# Mutating a minibinder against a Bet v I type allergen

The binder covered a surface made largely of loops and helices on a Bet v I type allergen from Cannabaceae. One loop offered prolines, a leucine and serines, while the helices beside it added methionine, aromatic rings and charged side chains.

Target sequence: MAQIEKLETQVDVKSSPERFYETYVRKHYLLPKLSPNVLKDVQLISGAWDSVGSVIQYAFVPPGNLSSQIIDSVRVDAIDEKNKSITCTVLDGSESRKYYKYGSFTIQAVEKSEGGGALVKISVQYEKQNEDVPPPTMYTKFAENLFKSTDAYLINKP

Starting binder, 93 residues: MTESEKKLKKQKKKVAKKLREKGYSEDSVEEMFMLITMAFFFLPDPEDSNSALKKKFEKGEVDVDVLRGLAEYVKEKSKGRPKKLMKVFLEVL

Backbone model:
């Protein structure tokens, strides 16, 4: 039976939603430099970093460097600049597709009600290949690291 | 590179060499290491006996003892090919 499940997490950052979104989305190519322990490379295969229909490929560093890089490709399905969100779908041929029949995620930077800064949220929708597959917590932990590294970059930017 | 990272890299090379000598392809050797990498998905919450392995793995503190523990866990929780591969992995570790 097809079963779409959801996994959500968030990171509290000091940067504004606008600054975070601008860097994370429009300067996405910076991420391997900001988080080399998580992301070895990111390539724009087609389109533009902030355009619907674009294809982006990630080369993730597996924990402990025990295995080969984890290669996943995504298509940008939706962008909402006003609400600072981007939605992508994982493409066939991705490593994650060995474990998940379907995967998509939405990243959104929202203004905190108090204290300034932002909450950076990631919501993952997925369908497991089988009952033994756990939720995609490795990928949300990768995302949390990327969010934190992006914030650290923005805070220390000369 | 830390001493721990250097020791892990050396042990990985040693294990891979032994596996290739047993006739396993590079793809099969990579599959074995990927299964261990994916053990993170199978490890229980921090309150279980395997939580110490999970915490070390998350921190990148992967030594031979962690490799053994993860491979044993995958072997125990798997059937078929993954189980057979982990048995061989443990044999040469």
């Amino acid at each position: 039976m097809a079963q779409i499940e959801k996994l959500e997490t968030q990171v509290d950052v000091k940067s504004s939603p606008e600054r975070f979104y601008e860097t994370y989305v429009r300067k996405h190519y910076l991420l391997p430099k900001l988080s080399p322990n998580v992301l070895k490379d990111v390539q724009l295969i087609s389109g533009a970093w902030d355009s619907v229909g674009s294809v982006i490929q990630y080369a993730f560093v597996p924990p402990g460097n025990l295995s080969s890089q984890i290669i996943d490709s995504v298509r940008v399905d939706a962008i909402d600049e006003k609400n600072k969100s981007i939605t992508c779908t994982v493409l066939d041929g991705s490593e994650s597709r060995k474990y998940y029949k379907y995967g998509s995620f939405t990243i959104q930077a929202v203004e905190k009600s108090e204290g300034g800064g932002a909450l950076v949220k990631i919501s993952v929708q997925y369908e497991k290949q089988n009952e033994d597959v756990p939720p995609p917590t490795m990928y949300t932990k990768f995302a949390e690291n990327l969010f934190k590294s992006t914030d650290a970059y923005l805070i220390n930017k000369p | 590179m830390t001493e721990s990272e250097k020791k892990l890299k050396k042990q990985k090379k040693k294990v891979a060499k032994k596996l290739r000598e047993k006739g396993y392809s590079e793809d099969s050797v990579e599959e074995m290491f990927m299964l261990i990498t994916m053990a993170f998905f199978f490890l229980p919450d921090p309150e279980d006996s395997n939580s110490a392995l999970k915490k070390k793995f998350e921190k990148g503190e992967v030594d031979v003892d962690v490799l053994r523990g993860l491979a044993e866990y995958v072997k125990e929780k798997s059937k078929g090919r993954p189980k057979k591969l982990m048995k061989v992995f443990l044999e040469v570790l």

All structures here were predicted, and every reported effect rests on a computed assessment of the interface, not on a measurement.

Binder helix 2 supplied most of the starting contacts, reaching from target L66, S67 and S68 across to P134 and M138. Each mutant was built on and compared with the reference, the best design up to that point, and its mutations were carried forward only if it became the new reference.

## S78→Y

Binder S78 lay in a loop and had no lasting contact with the target. Tyrosine there was disfavored by the calculation. The mutant could not be placed reliably, so contacts offer no explanation.

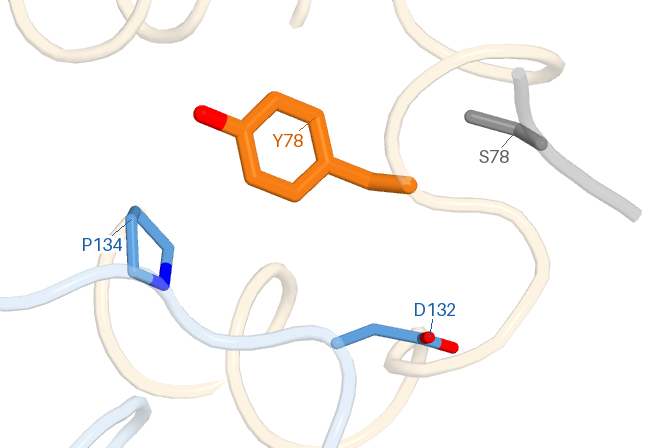
S78→Y overlaid on the reference pose near target D132 and P134, with the old side chain gray, the new one orange and target residues blue. In every panel, a dashed line is a polar contact in that particular model; the description keeps to bonds found in a majority of the models.

## E30→D/F41→E

In binder helix 2, E30 lay against target S67 and hydrogen-bonded to S68, while F41 touched target M138. Computed binding went down with the pair, and no dependable pose emerged. A shorter acid may fall short of the serine, and a charge may suit the methionine poorly, but neither mutation was tested alone.

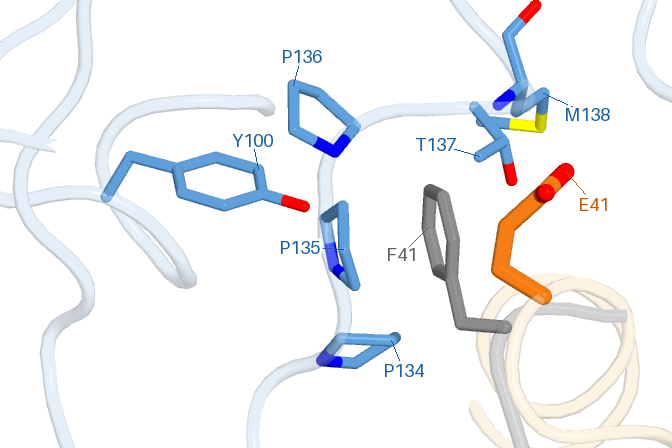
F41→E overlaid on the reference pose, with target residues including P134, T137 and M138.

## I36→L/F40→Y

Also in helix 2, binder I36 rested on target L66, whereas F40 had no consistent partner. The modelled interface improved greatly, and this mutant became the reference.

Y40 now lay against target P63, while L36 only grazed target L66. Binder F42 gained target T137 and binder P82 gained target D132, though binder L67 left target L66. Aromatic rings often stack well on proline, which could explain the gain, but the two mutations cannot be credited separately.

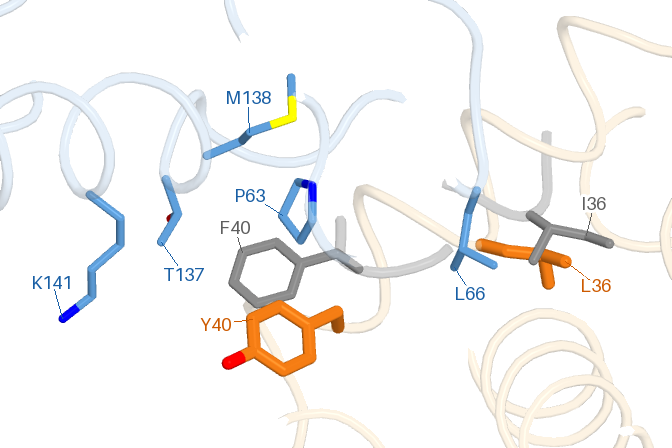
I36→L/F40→Y with target P63, L66, T137, M138 and K141.

## M38→V

In the new reference, M38 of binder helix 2 contacted target Y99. Valine sent computed binding sharply down and left the binder's placement uncertain. A short, branched side chain probably cannot reach the ring as flexible methionine does.

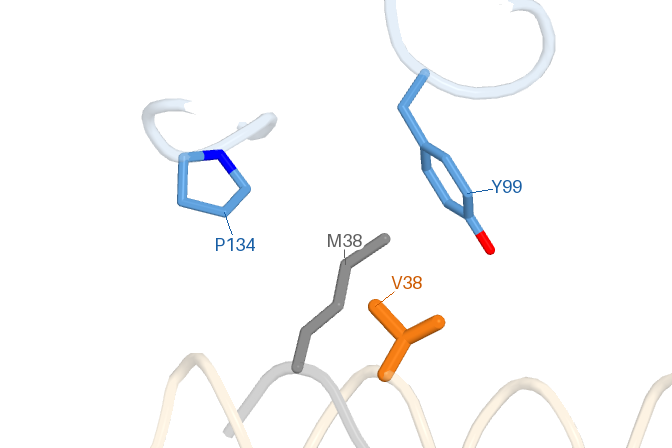
M38→V beside target Y99 and P134.

## L36→F

Binder L36 made only glancing contact with target L66. The calculation strongly disfavored phenylalanine and gave no trustworthy pose. Light contact need not mean spare room, and the ring may have been too bulky.

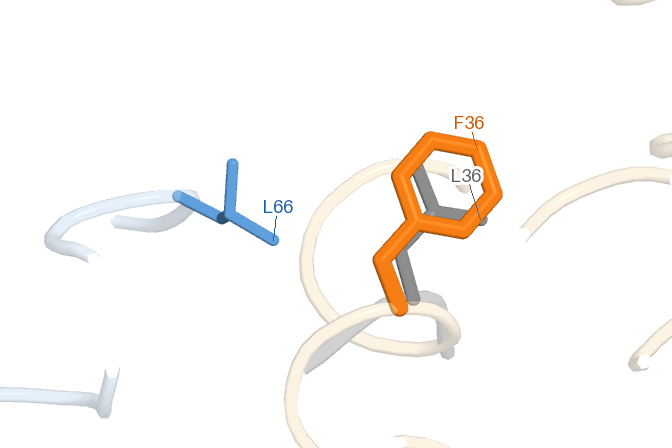
L36→F next to target L66.

## F41→I/F57→S

Binder F41 touched target P63, M138 and K141, while F57 in binder helix 3 covered target P63, G64 and L66. With both rings replaced, the modelled interface deteriorated severely and had no well-defined geometry. Lost packing around target P63 is a plausible cause, though each mutation's share is unknown.

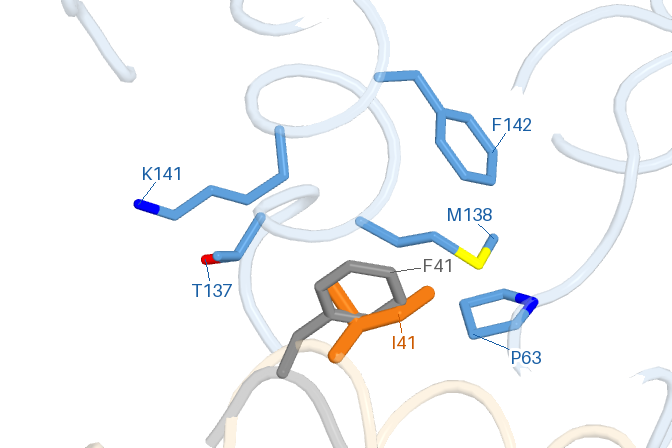
F41→I overlaid on the reference pose among target P63, T137, M138, K141 and F142.

## T37→Y

T37, in binder helix 2, sat against target P63 and hydrogen-bonded to target S67. Tyrosine was heavily disfavored by the calculation, and the complex could not be modelled with confidence. Its hydroxyl lies much farther from the backbone than threonine's, so it probably lost the bond and crowded the loop.

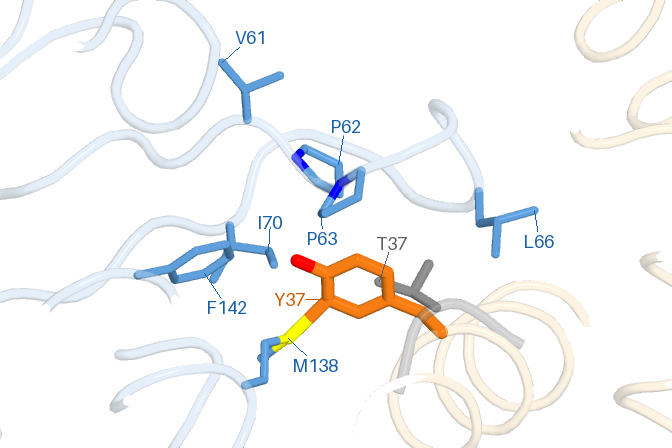
T37→Y with target residues including P62, P63, L66 and I70.

## K79→H/R81→H

Binder K79, in a loop, and R81, in helix 5, each brushed target D132. Computed binding fell with the two histidines. Both kept that faint contact, so the contacts explain little, although mostly neutral histidines may attract aspartate less than lysine and arginine do.

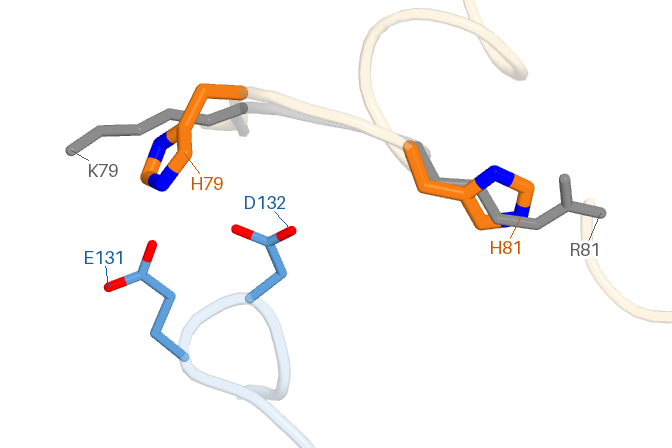
K79→H/R81→H near target E131 and D132.

## M34→Y

M34 of binder helix 2 nestled among target S67, I70, E95 and Y99. The modelled interface deteriorated markedly with tyrosine. The ring kept only Y99 of those partners and added target M138, while binder M38 lost target Y99. A rigid ring apparently could not follow the contour that methionine filled.

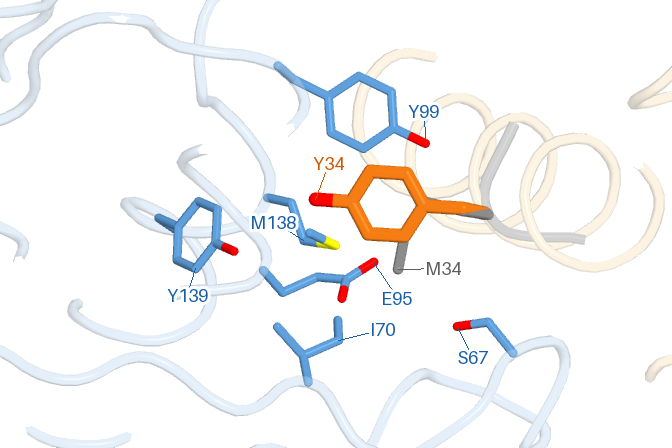
M34→Y among target S67, I70, E95, Y99, M138 and Y139.

## F41→Y

Binder F41 lay against target P63, M138 and K141. Computed binding went up with tyrosine, and Y41 joined L36 and Y40 in the reference.

Y41 kept those partners and also reached target F142. Binder L36 settled onto target L66, while binder K12 stopped packing there. The added hydroxyl seems to have lengthened the side chain's reach while preserving the fit of the ring.

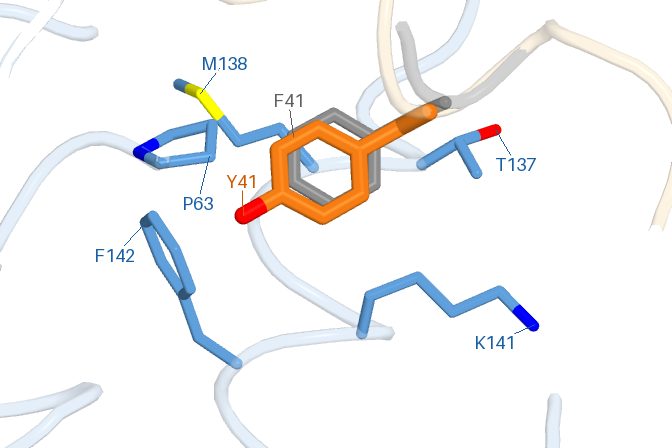
F41→Y with target P63, T137, M138, K141 and F142.

## T37→W

Binder T37 now touched target P62 and P63 and still bonded to S67. Tryptophan brought a steep drop in computed binding, with no reliable arrangement of the chains. As with tyrosine, the space beside the loop was probably too small.

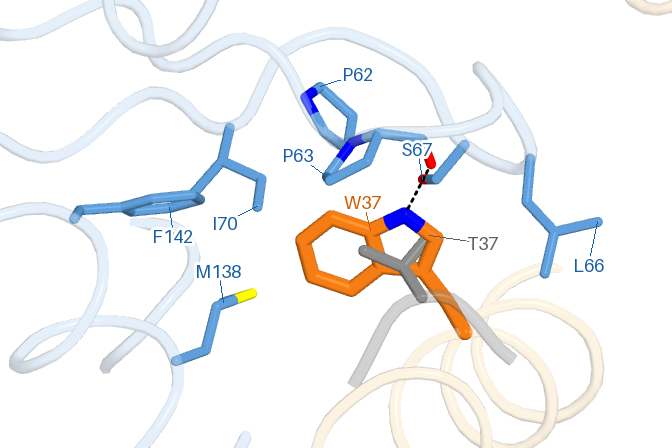
T37→W with target residues including P62, P63, L66 and S67.

## F33→W

F33, in binder helix 2, covered target L66 and S67. The calculation disfavored tryptophan. W33 kept both partners and binder M34 regained target S67, but binder L36 lost its packing against target L66. The larger ring may have nudged its neighbors out of place.

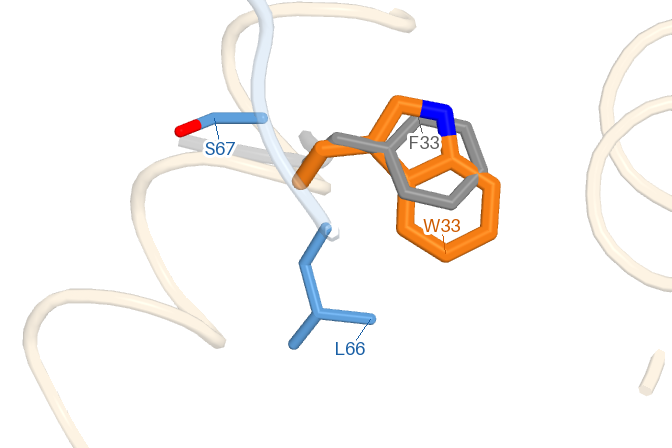
F33→W against target L66 and S67.

## L36→V

In this reference, binder L36 leaned on target L66. Shortening it to valine made the modelled interface deteriorate greatly.

V36 still touched target L66, now joined by binder K12 and L67. However, binder T37 lost its bond to target S67, and binder M34 and M38 lost target E95 and Y99, respectively. The smaller residue may have let helix 2 shift. Together with the phenylalanine result, this suggests a narrow size preference.

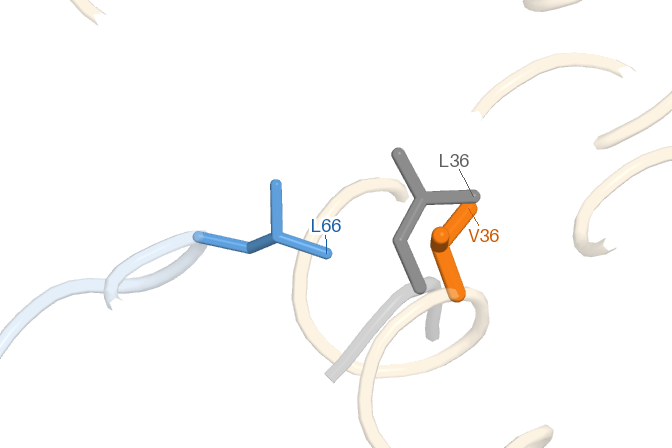
L36→V beside target L66.

## M34→W

Binder M34 contacted target I70, E95 and Y99. Computed binding went far down with tryptophan. Like tyrosine, it lay on target Y99 and M138, and binder M38 again lost Y99, this time gaining target P134. Binder T37 and F57 also lost target P63 and G64, respectively. Both results suggest that an aromatic ring here disturbs the surrounding packing.

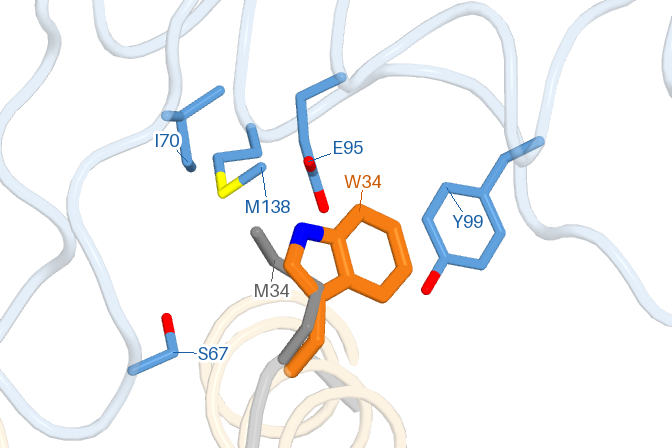
M34→W among target S67, I70, E95, Y99 and M138.

## F42→E

F42, in binder helix 2, rested on target P134 and T137. Glutamate was favored by the calculation and carried into the reference.

E42 kept only P134, and binder M34 lost target E95, but polar contacts appeared elsewhere. Binder D45 formed a salt bridge with target K141, and the backbone of binder K79 and G80 hydrogen-bonded to target D132. The benefit was probably indirect, with removal of the ring letting the binder's loops approach.

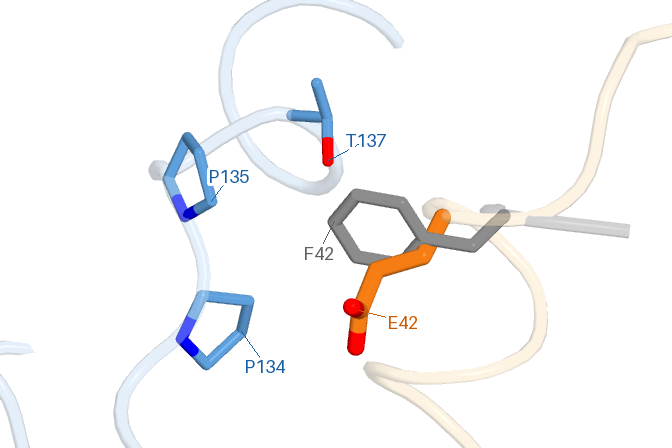
F42→E near target P134, P135 and T137.

## T37→K

Binder T37 retained its contact with target P63 and its bond to S67. With lysine, the modelled interface deteriorated drastically and no credible pose remained. Although flexible, lysine probably brought too much length and an unpaired charge into a confined space.

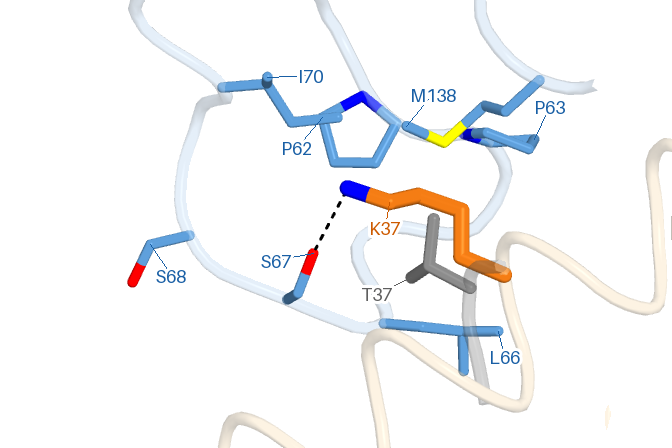
T37→K with target residues including P63, S67, S68 and I70.

## T37→V

Valine resembles threonine in shape, with a methyl in place of the hydroxyl. At binder T37, which touched target P63 and bonded to S67, this exchange lowered computed binding, though less than the larger replacements had.

V37 contacted target P62, P63 and L66 without the hydrogen bond. Binder L8 gained target G64 and L66, while binder M38 lost target M138. The similar size apparently preserved a pose, but extra packing did not make up for the hydroxyl.

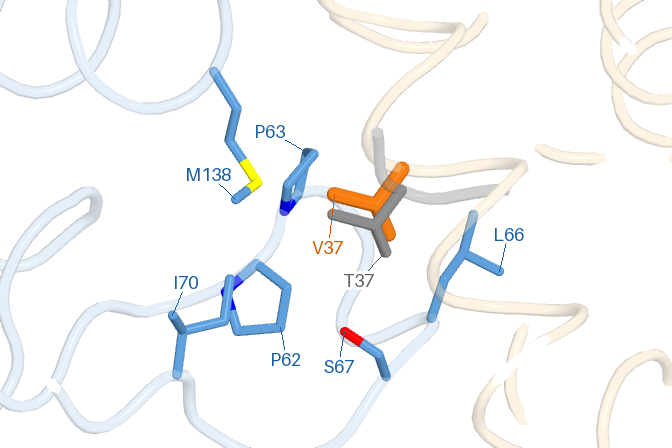
T37→V with target P62, P63, L66, S67, I70 and M138.

## I36→L/F40→Y/F41→Y/F42→E

The best design overall carried these four mutations. The calculation favored it strongly over the starting binder, and its interface was predicted with confidence.

Final sequence: MTESEKKLKKQKKKVAKKLREKGYSEDSVEEMFMLLTMAYYELPDPEDSNSALKKKFEKGEVDVDVLRGLAEYVKEKSKGRPKKLMKVFLEVL

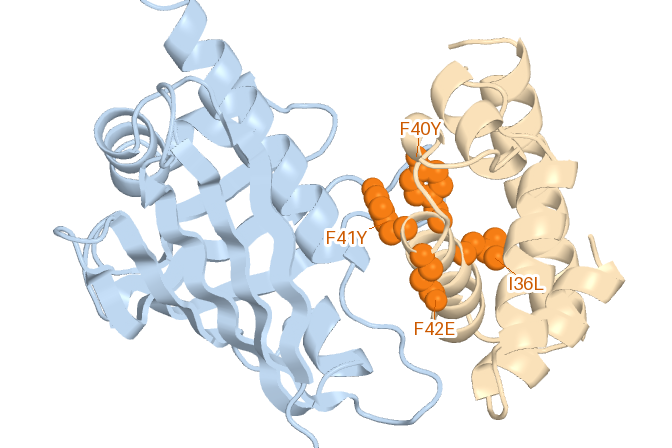
The whole final complex, with the target pale blue, the binder pale orange and the side chains of I36→L/F40→Y/F41→Y/F42→E as orange spheres.

## What this target wants from a binder

The predictions favored aromatic cover for the target's loop, with binder Y40, Y41 and F57 around target P63 and binder F33 over target L66 and S67. Tyrosine was preferred to phenylalanine at binder position 41, and phenylalanine to tryptophan at 33. The evidence for Y40 and F57 came only from paired mutations.

Along binder helix 2, fit appeared to matter more than bulk. The calculation preferred a small hydrogen-bonding threonine at 37, leucine at 36, and flexible methionines at 34 and 38 against target Y99 and M138. Around these, it favored glutamate over phenylalanine at 42, in a design where binder K12 and E30 bonded to the target's N65–S68 stretch, binder D45 paired with target K141, and the binder's K79–G80 backbone met target D132.

The single mutations most disfavored by the predictions were aromatic rings at binder positions 34, 36 and 37, lysine at 37, and valine at 36 or 38. Removing the rings at 41 and 57 together was also heavily disfavored.